# Sequence variants of a minibinder against an ECF sigma factor

An aspartate flanked by arginines marks this site on an RNA polymerase sigma-70 factor (ECF subfamily) from Actinomycetota, beside a stretch of aliphatic side chains. The binder is a 70-residue helical miniprotein. All structures and mutation effects are inferred from computed models of the complex, not measured.

Target sequence: MTAFERSDDELVSAARQGDAAAMDALLRRHYDRVHAVCRRIAGSTRDADDAAQEAMIRIVRNLDKFDGRSAFGTWAYRIATNTSLDELRKRKRRPQLHSVPDDDEQHGMPEQADELSHRVVESVADRLAIDDALAELPDDFRIPVVMRDVGDLDYAEIADELGVPVGTVKSRIARGRKMLVERLGNRTPDPERPTPERRDGPPPPRPPDTT

Starting binder sequence: MSEEELRRIAERQFRNVVEGAAGSADPFALNIMLNLYLEVLAPLPLEDRRRVIDLIKEMIERYIEEERAR

Computed backbone of the complex, before any changes:
């Protein structure tokens, strides 16, 4: 089976013709990304699981509407974003049942090799810190930031979806981005991590001038 | 994916990164915004993903140098 080596376009074409293995490969390839988008909007892993499954169902049911003018991933994650917003709206209209945490065991992040460990610290640690900072933002700022900066919706689409003026969307996004940068700049207090303030791995953008 | 398509993806994400940093050339803010967009790239094959990330980083570095020269 070479489905994992085939492009999204090839998998989509085969899936449209009824190739169930191609459909499965396509969905498996994108599931983690869909789930990550859903988690960032929903704010919890349990709600993300539900939204991600609904998003995958919508992707399958609407595959014949994907016209290939954008990358499949772009199209699919817009469905994930909209699905997650639908779920979030249902929860806002209905109070949360209770707050039993979704503290599922995160599958470990094995640090196997030196390069892999370093890459994990640099990119994965930054992602984890960014996700934590996003989750700490109030919903009014987190949601439009995720819609814009992860979901790639424009300001007018966000305004329509949230039912607020475009000016409010712009200001909430600007403030949310600033809050995110500020929170991450202040995250030196993790006593068990190297201080991230310095970014010790990368050299300066230019070779050292010695002066 | 073709190099042309990868570059187009990178240019789109680069513009989003700069907008997210409010047009700032602050490497810290730019890096944060870049990391948000890494998830968007996750479904790409690893080779394509690495190429797009490298392209975005090159664009960010050039942007920082150009803004500092002004």
């Amino acid at each position: 089976m070479t489905a994992f080596e085939r492009s999204d376009d090839e998998l989509v074409s085969a899936a449209r013709q009824g190739d169930a293995a191609a459909m499965d490969a396509l969905l498996r390839r994108h599931y983690d990304r869909v789930h990550a988008v859903c988690r960032r909007i929903a704010g919890s892993t349990r709600d993300a699981d539900d939204a991600a499954q609904e998003a995958m169902i919508r992707i399958v049911r609407n595959l014949d509407k994907f016209d290939g003018r954008s990358a499949f991933g772009t199209w699919a994650y817009r469905i994930a974003t909209n699905t997650s917003l639908d779920e979030l709206r249902k929860r806002k209209r209905r109070p949360q049942l209770h707050s039993v945490p979704d503290d599922d065991e995160q599958h470990g992040m094995p640090e196997q090799a030196d390069e892999l460990s370093h890459r994990v610290v640099e990119s994965v640690a930054d992602r984890l810190a960014i996700d934590d900072a996003l989750a700490e933002l109030p919903d009014d700022f987190r949601i439009p930031v995720v819609m814009r900066d992860v979901g790639d919706l424009d300001y007018a689409e966000i305004a329509d979806e949230l039912g607020v003026p475009v000016g409010t969307v712009k200001s909430r996004i600007a403030r949310g981005r600033k809050m995110l940068v500020e929170r991450l700049g202040n995250r030196t207090p993790d006593p068990e991590r190297p201080t991230p303030e310095r970014r010790d791995g990368p050299p300066p953008p230019r070779p050292p001038d010695t002066t | 994916m073709s190099e042309e398509e990868l570059r187009r993806i990178a240019e789109r994400q680069f513009r989003n990164v700069v907008e997210g940093a409010a047009g700032s050339a602050d490497p810290f803010a730019l890096n944060i915004m870049l990391n948000l967009y890494l998830e968007v790239l996750a479904p790409l094959p690893l080779e394509d993903r690495r190429r797009v990330i490298d392209l975005i980083k090159e664009m960010i570095e050039r942007y920082i140098e150009e803004e500092r020269a002004r």

The aspartate, target D149, initially accepts a hydrogen bond from binder Y37 on helix 2. That helix also lays F28, A29 and I32 against the target's nonpolar patch around V181. From binder helix 1, R12, N16 and E19 make polar contacts with a target cluster of R148, D152 and Y155. Every mutation is in the binder, and each trial is built on and compared with the current lead, the best-ranked design so far.

## Trial 1: F28R/M33K

F28R/M33K ranks far worse than the starting design. On helix 2, F28 originally covers target V181, L184 and G185, while M33 lies against target D149 and R177. The variant cannot be placed reliably. Arginine probably suits the nonpolar patch poorly, and lysine may be repelled by R177, but the two effects are not separated.

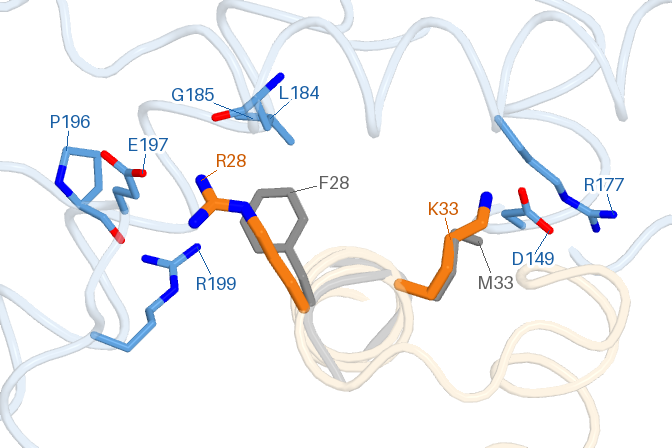
F28R/M33K overlaid on the earlier pose near target D149, R177, L184 and G185, with old side chains gray, new ones orange and target residues blue. Each close-up shows one of several predicted models, with close polar atoms joined by dashes; the text goes by what most predictions agree on, which may be fewer bonds.

## Trial 2: G20K

With G20K, predicted affinity falls sharply. The glycine on helix 1 only grazes target R177, and the lysine variant has no dependable binding geometry. A long side chain may not fit where glycine allows a close approach, and a positive charge beside the arginine could add to the cost.

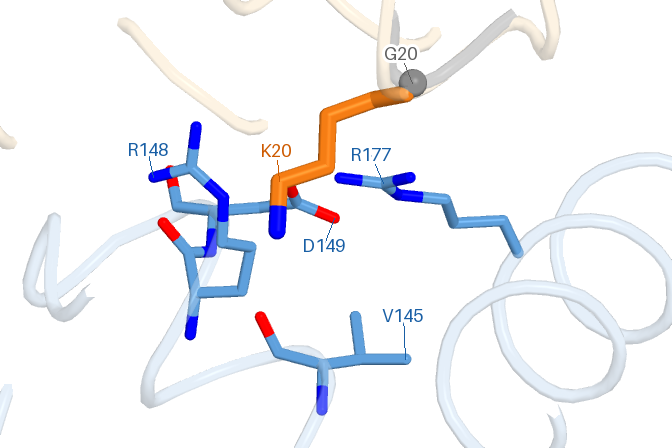
G20K superimposed on the earlier pose, with target V145, R148, D149 and R177.

## Trial 3: G20E/N35V

G20E/N35V is strongly disfavored by the calculation. In the current lead, N35 on helix 2 rests on target I130; the variant's contacts are uncertain. Glutamate at position 20 could in principle pair with target R177, so the result is consistent with crowding there regardless of charge, although N35V may also contribute.

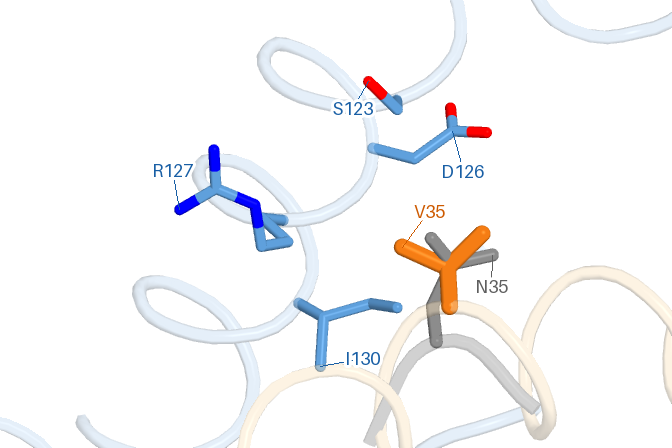
N35V laid onto the earlier pose, near target D126, R127 and I130.

## Trial 4: E39P/A42S

E39P/A42S leaves the ranking about the same and is not carried forward. The binder shifts, and position 39, late in helix 2, exchanges a salt bridge to target R127 for proline packing against target A36 and V150. Binder S42 brushes target D32 as well as R33. Gains and losses may roughly cancel.

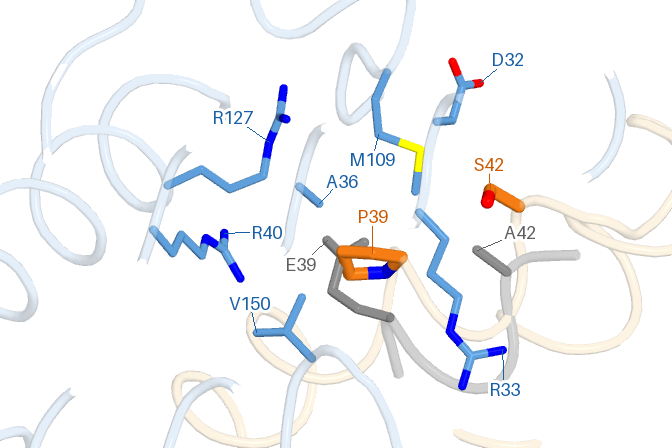
E39P/A42S with target D32, R33, A36, R127 and V150.

## Trial 5: L36I/E39D

Predicted affinity drops steeply for L36I/E39D. Beforehand, binder L36 contacts target I130 and binder E39 pairs with target R127; afterward, the complex is too uncertain to interpret. Both mutations look conservative, yet isoleucine branches closer to the backbone, and aspartate has a shorter reach and a lower helix propensity. Either could disturb helix 2.

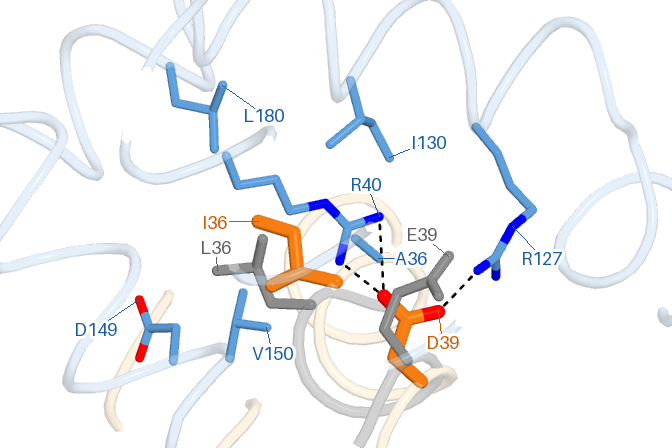
L36I/E39D among target R40, R127, I130, D149 and V150.

## Trial 6: I32G/E39D

The I32G/E39D variant ranks worse. I32 normally nests among target I130, L180, V181 and L184, and no trustworthy arrangement emerges for the variant. Glycine removes that hydrophobic side chain and tends to loosen a helix, a plausible cause, though E39D prevents a clean attribution.

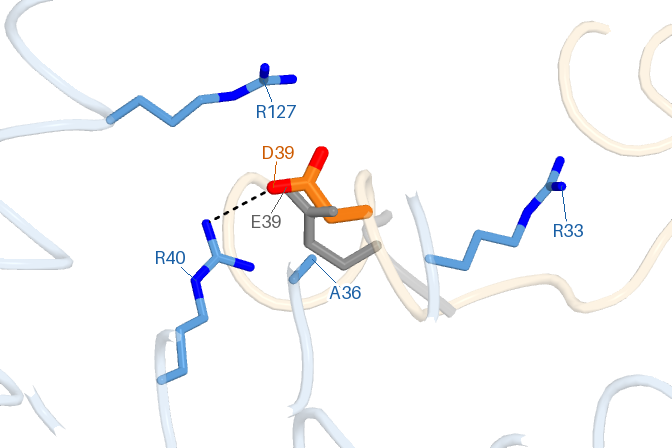
E39D with target R33, A36, R40 and R127.

## Trial 7: A42S

A42S alone ranks better and becomes the current lead. At the end of helix 2, alanine skims target R33, whereas serine lightly meets both D32 and R33. A hydroxyl may suit this charged edge, but the contacts do not readily explain the gain, since binder L36 leaves target I130 and binder E39 loses its salt bridge to target R127. In hindsight, E39P probably offsets the serine's benefit in trial 4.

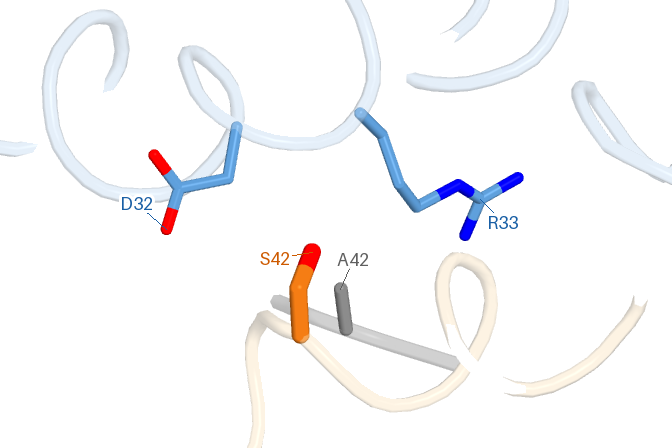
A42S beside target D32 and R33.

## Trial 8: N35A/V40Q

Predicted affinity rises with N35A/V40Q, and both mutations join A42S in the current lead. V40 at this stage leans on target D152. Glutamine keeps that contact, lies along target R33 with a backbone hydrogen bond to it, and also bonds to the backbone of target D149. Binder A35 retains only a faint contact with target I130, and binder N16 loses its hydrogen bond to target R148. An amide at position 40 plausibly fits these polar surroundings better than valine, but neither mutation is tested alone.

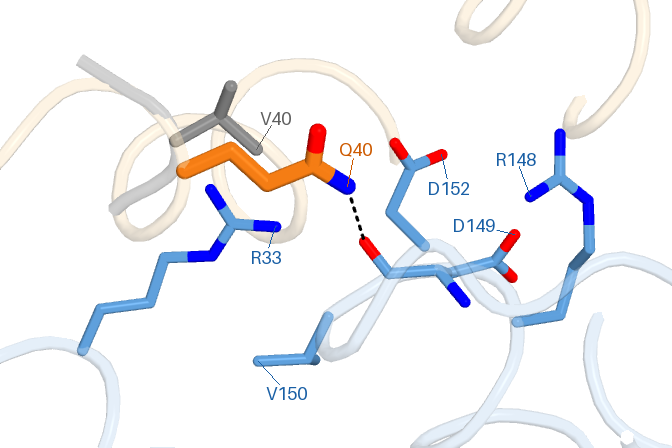
V40Q with target R33, D149, V150 and D152.

## Trial 9: E19Q/L44M

The calculation disfavors E19Q/L44M. Binder E19 hydrogen-bonds to target Y155, while glutamine gives up that bond and merely grazes target R177. Loop position 44 makes no persistent target contact as either leucine or methionine. The lost bond is the more visible explanation, although an indirect effect of the loop remains possible.

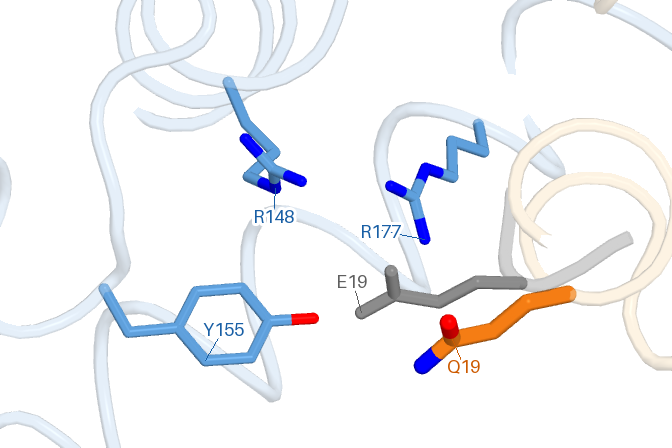
E19Q near target R148, Y155 and R177.

## Trial 10: A29Y

A29Y ranks worse than the current lead. Early in helix 2, alanine and tyrosine both sit against target V181, so the larger ring gains no new partner. The contacts show no clear cause, but the position may simply favor a small side chain.

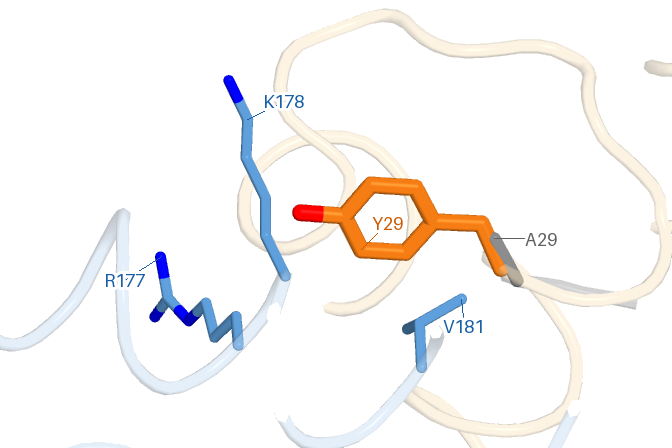
A29Y with target R177, K178 and V181.

## Trial 11: F28Y/R49A

For F28Y/R49A, predicted affinity falls. Binder F28 spans target V181, L184, G185 and T188. Tyrosine adds a hydrogen bond to the L184 backbone but no longer packs against V181 or T188. On helix 3, R49 has no stable target partner, and alanine only just reaches target L116. The new bond may be poor compensation for lost packing, though R49A could share the blame.

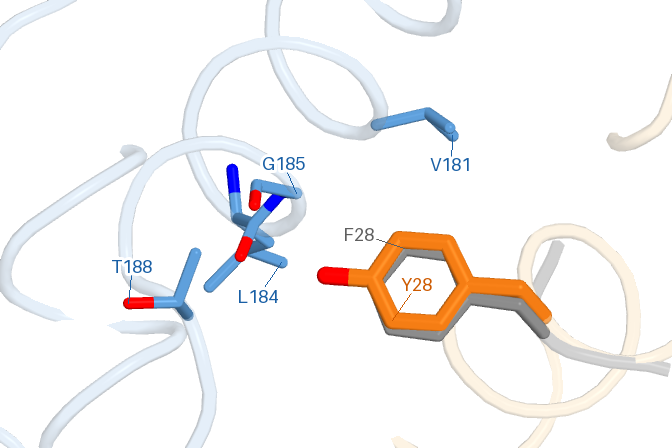
F28Y against target V181, L184, G185 and T188.

## Trial 12: N16Q/L36A

N16Q/L36A ranks far worse. In the current lead, N16 makes only marginal contact with target R148, while L36 sits against target D149 and V150. The variant's placement is unresolved. Trimming leucine to alanine probably leaves a gap in the middle of the interface, and the longer amide at position 16 may carry its own cost.

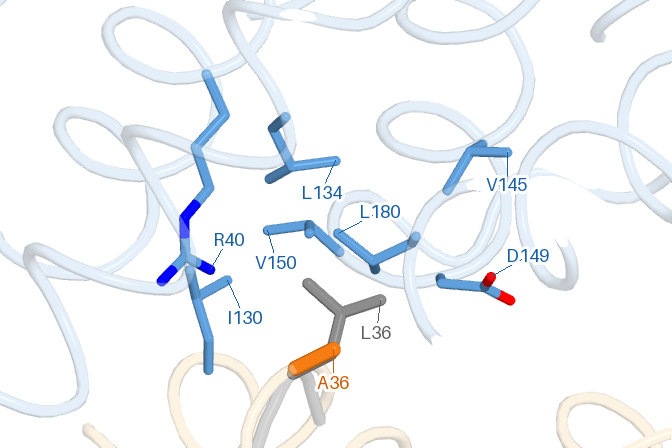
L36A overlaid on the earlier pose, with target I130, D149, V150 and L180.

## Trial 13: L34A/Y37R

L34A/Y37R is favored by the calculation, and both mutations pass into the current lead. Where Y37 offers a hydrogen bond and packing to target D149, arginine forms salt bridges with both D149 and D152, despite the nearby positive charge of target R148. A34 meets target V120, whereas L34 has no consistent partner.

The binder also repositions: its N16 regains the hydrogen bond to target R148, and its N31 bonds to the backbone of target L116 and S117. Charge pairing and a closer fit near V120 may both help, and their shares are unknown.

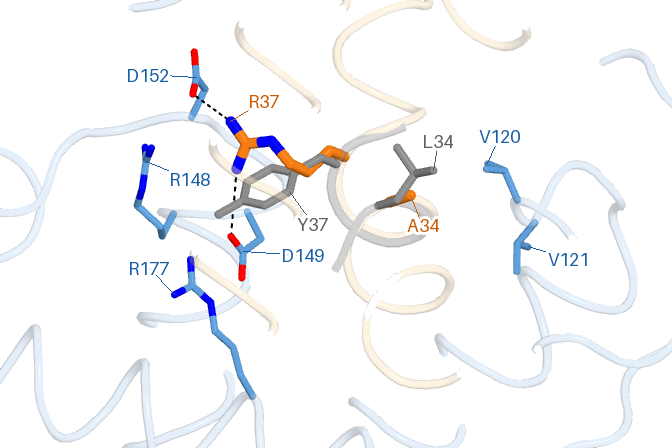
L34A/Y37R with target V120, R148, D149 and D152.

## Trial 14: E19L/L44Y

Predicted affinity is essentially unchanged by E19L/L44Y, so the current lead stands. Leucine cannot hydrogen-bond to target Y155 and only skims target R177, while binder Y44 finds no lasting contact. The binder shifts, losing its N31 bonds and the packing of A34 on target V120. The contacts do not explain why these losses cost so little.

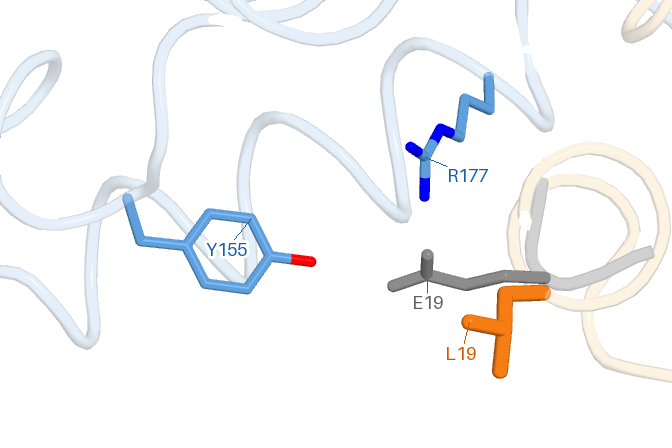
E19L near target Y155 and R177.

## Trial 15: E19F/A35I

E19F/A35I ranks level with the current lead and is not retained. Phenylalanine trades the bond to target Y155 for contact with P205, R206 and P207 in the target's proline-rich tail, which may well be flexible. Binder position 35 moves from target V121 to D126 and I130. Elsewhere, binder R37 gains packing on target D149, but binder N31, L36 and K57 lose their links to target S117, L180 and E122, respectively. The exchanges appear to balance.

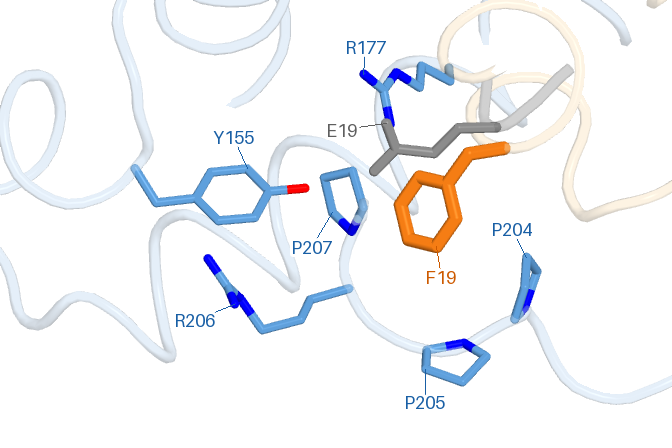
E19F with target Y155, R177, P205, R206 and P207.

## Trial 16: G20N/S42Q

G20N/S42Q brings a large fall in predicted affinity. Unlike glycine, N20 hydrogen-bonds to target D149 and R177, but the binder moves, and its N16, E19 and N31 lose their bonds to target R148, Y155 and L116, respectively. Binder S42 lightly touches target R29, D32 and R33, whereas glutamine brushes only D32. As with the other replacements of G20, added bulk may displace helix 1, though S42Q could matter too.

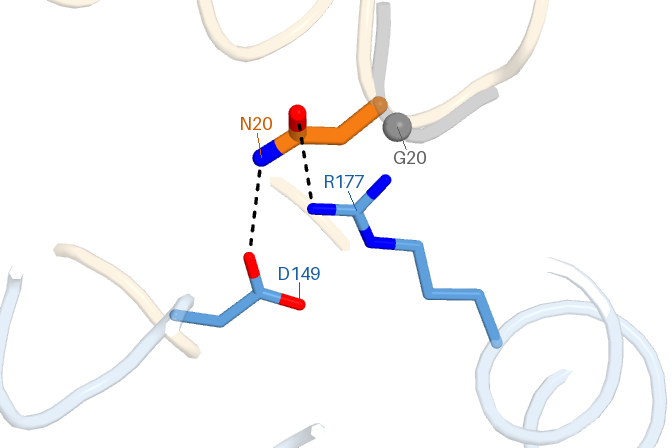
G20N beside target D149 and R177.

## Trial 17: E19Q/A34E

The calculation is indifferent to E19Q/A34E, and the current lead is kept. Q19 stays only loosely near target Y155 and R177, and E34 gives up the contact with target V120. In the shifted complex, binder R37 gains packing on target D149 while binder N31 loses its bond to target L116. The contrast with trial 9 suggests that either the cost of E19Q depends on the background or the accompanying mutations make the difference.

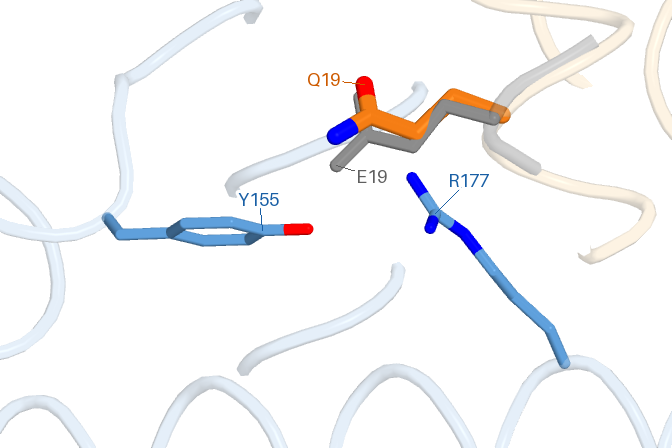
E19Q with target Y155 and R177.

## The final design

The best design overall comes from trial 13 and carries L34A/N35A/Y37R/V40Q/A42S. It ranks far better than the start, and its interface is predicted with confidence.

Final binder sequence: MSEEELRRIAERQFRNVVEGAAGSADPFALNIMAALRLEQLSPLPLEDRRRVIDLIKEMIERYIEEERAR

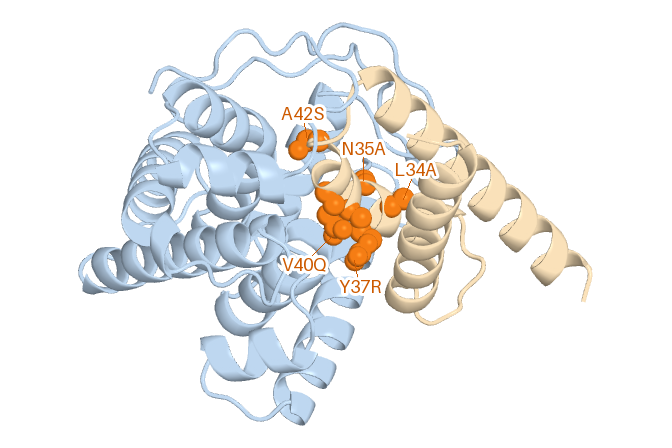
The final complex, with the target pale blue, the binder pale orange and side chains that differ from the start as orange spheres.

## What this target wants from a binder

The predictions favor a helix 2 that runs from nonpolar to polar. At one end, binder F28, a small A29 and I32 cover the target patch around V181 and L184, followed by L36 against target D149 and L180. Farther along, the preferred design places R37 at target D149 and D152, Q40 by target R33 and the D149 backbone, and S42 at the charged rim. Of the retained mutations, only A42S is supported in isolation; R37 and Q40 arrive with the alanines at 34 and 35, which meet target V120 and V121.

On helix 1, binder R12 and N16 supply polar contacts to target D152 and R148. Glycine is favored at position 20, where every variant with a side chain ranks far worse. Position 19 is more permissive in the final background, and loop position 44 makes no steady contact.

The calculations argue against bulk at 20 or 29 and, on the evidence of paired mutations, against positive charge at 28 and 33, tyrosine at 28, truncation of I32 or L36, and isoleucine at 36 or aspartate at 39. An added hydrogen bond does not appear to raise predicted affinity when it comes at the expense of the close fit around binder G20 or F28.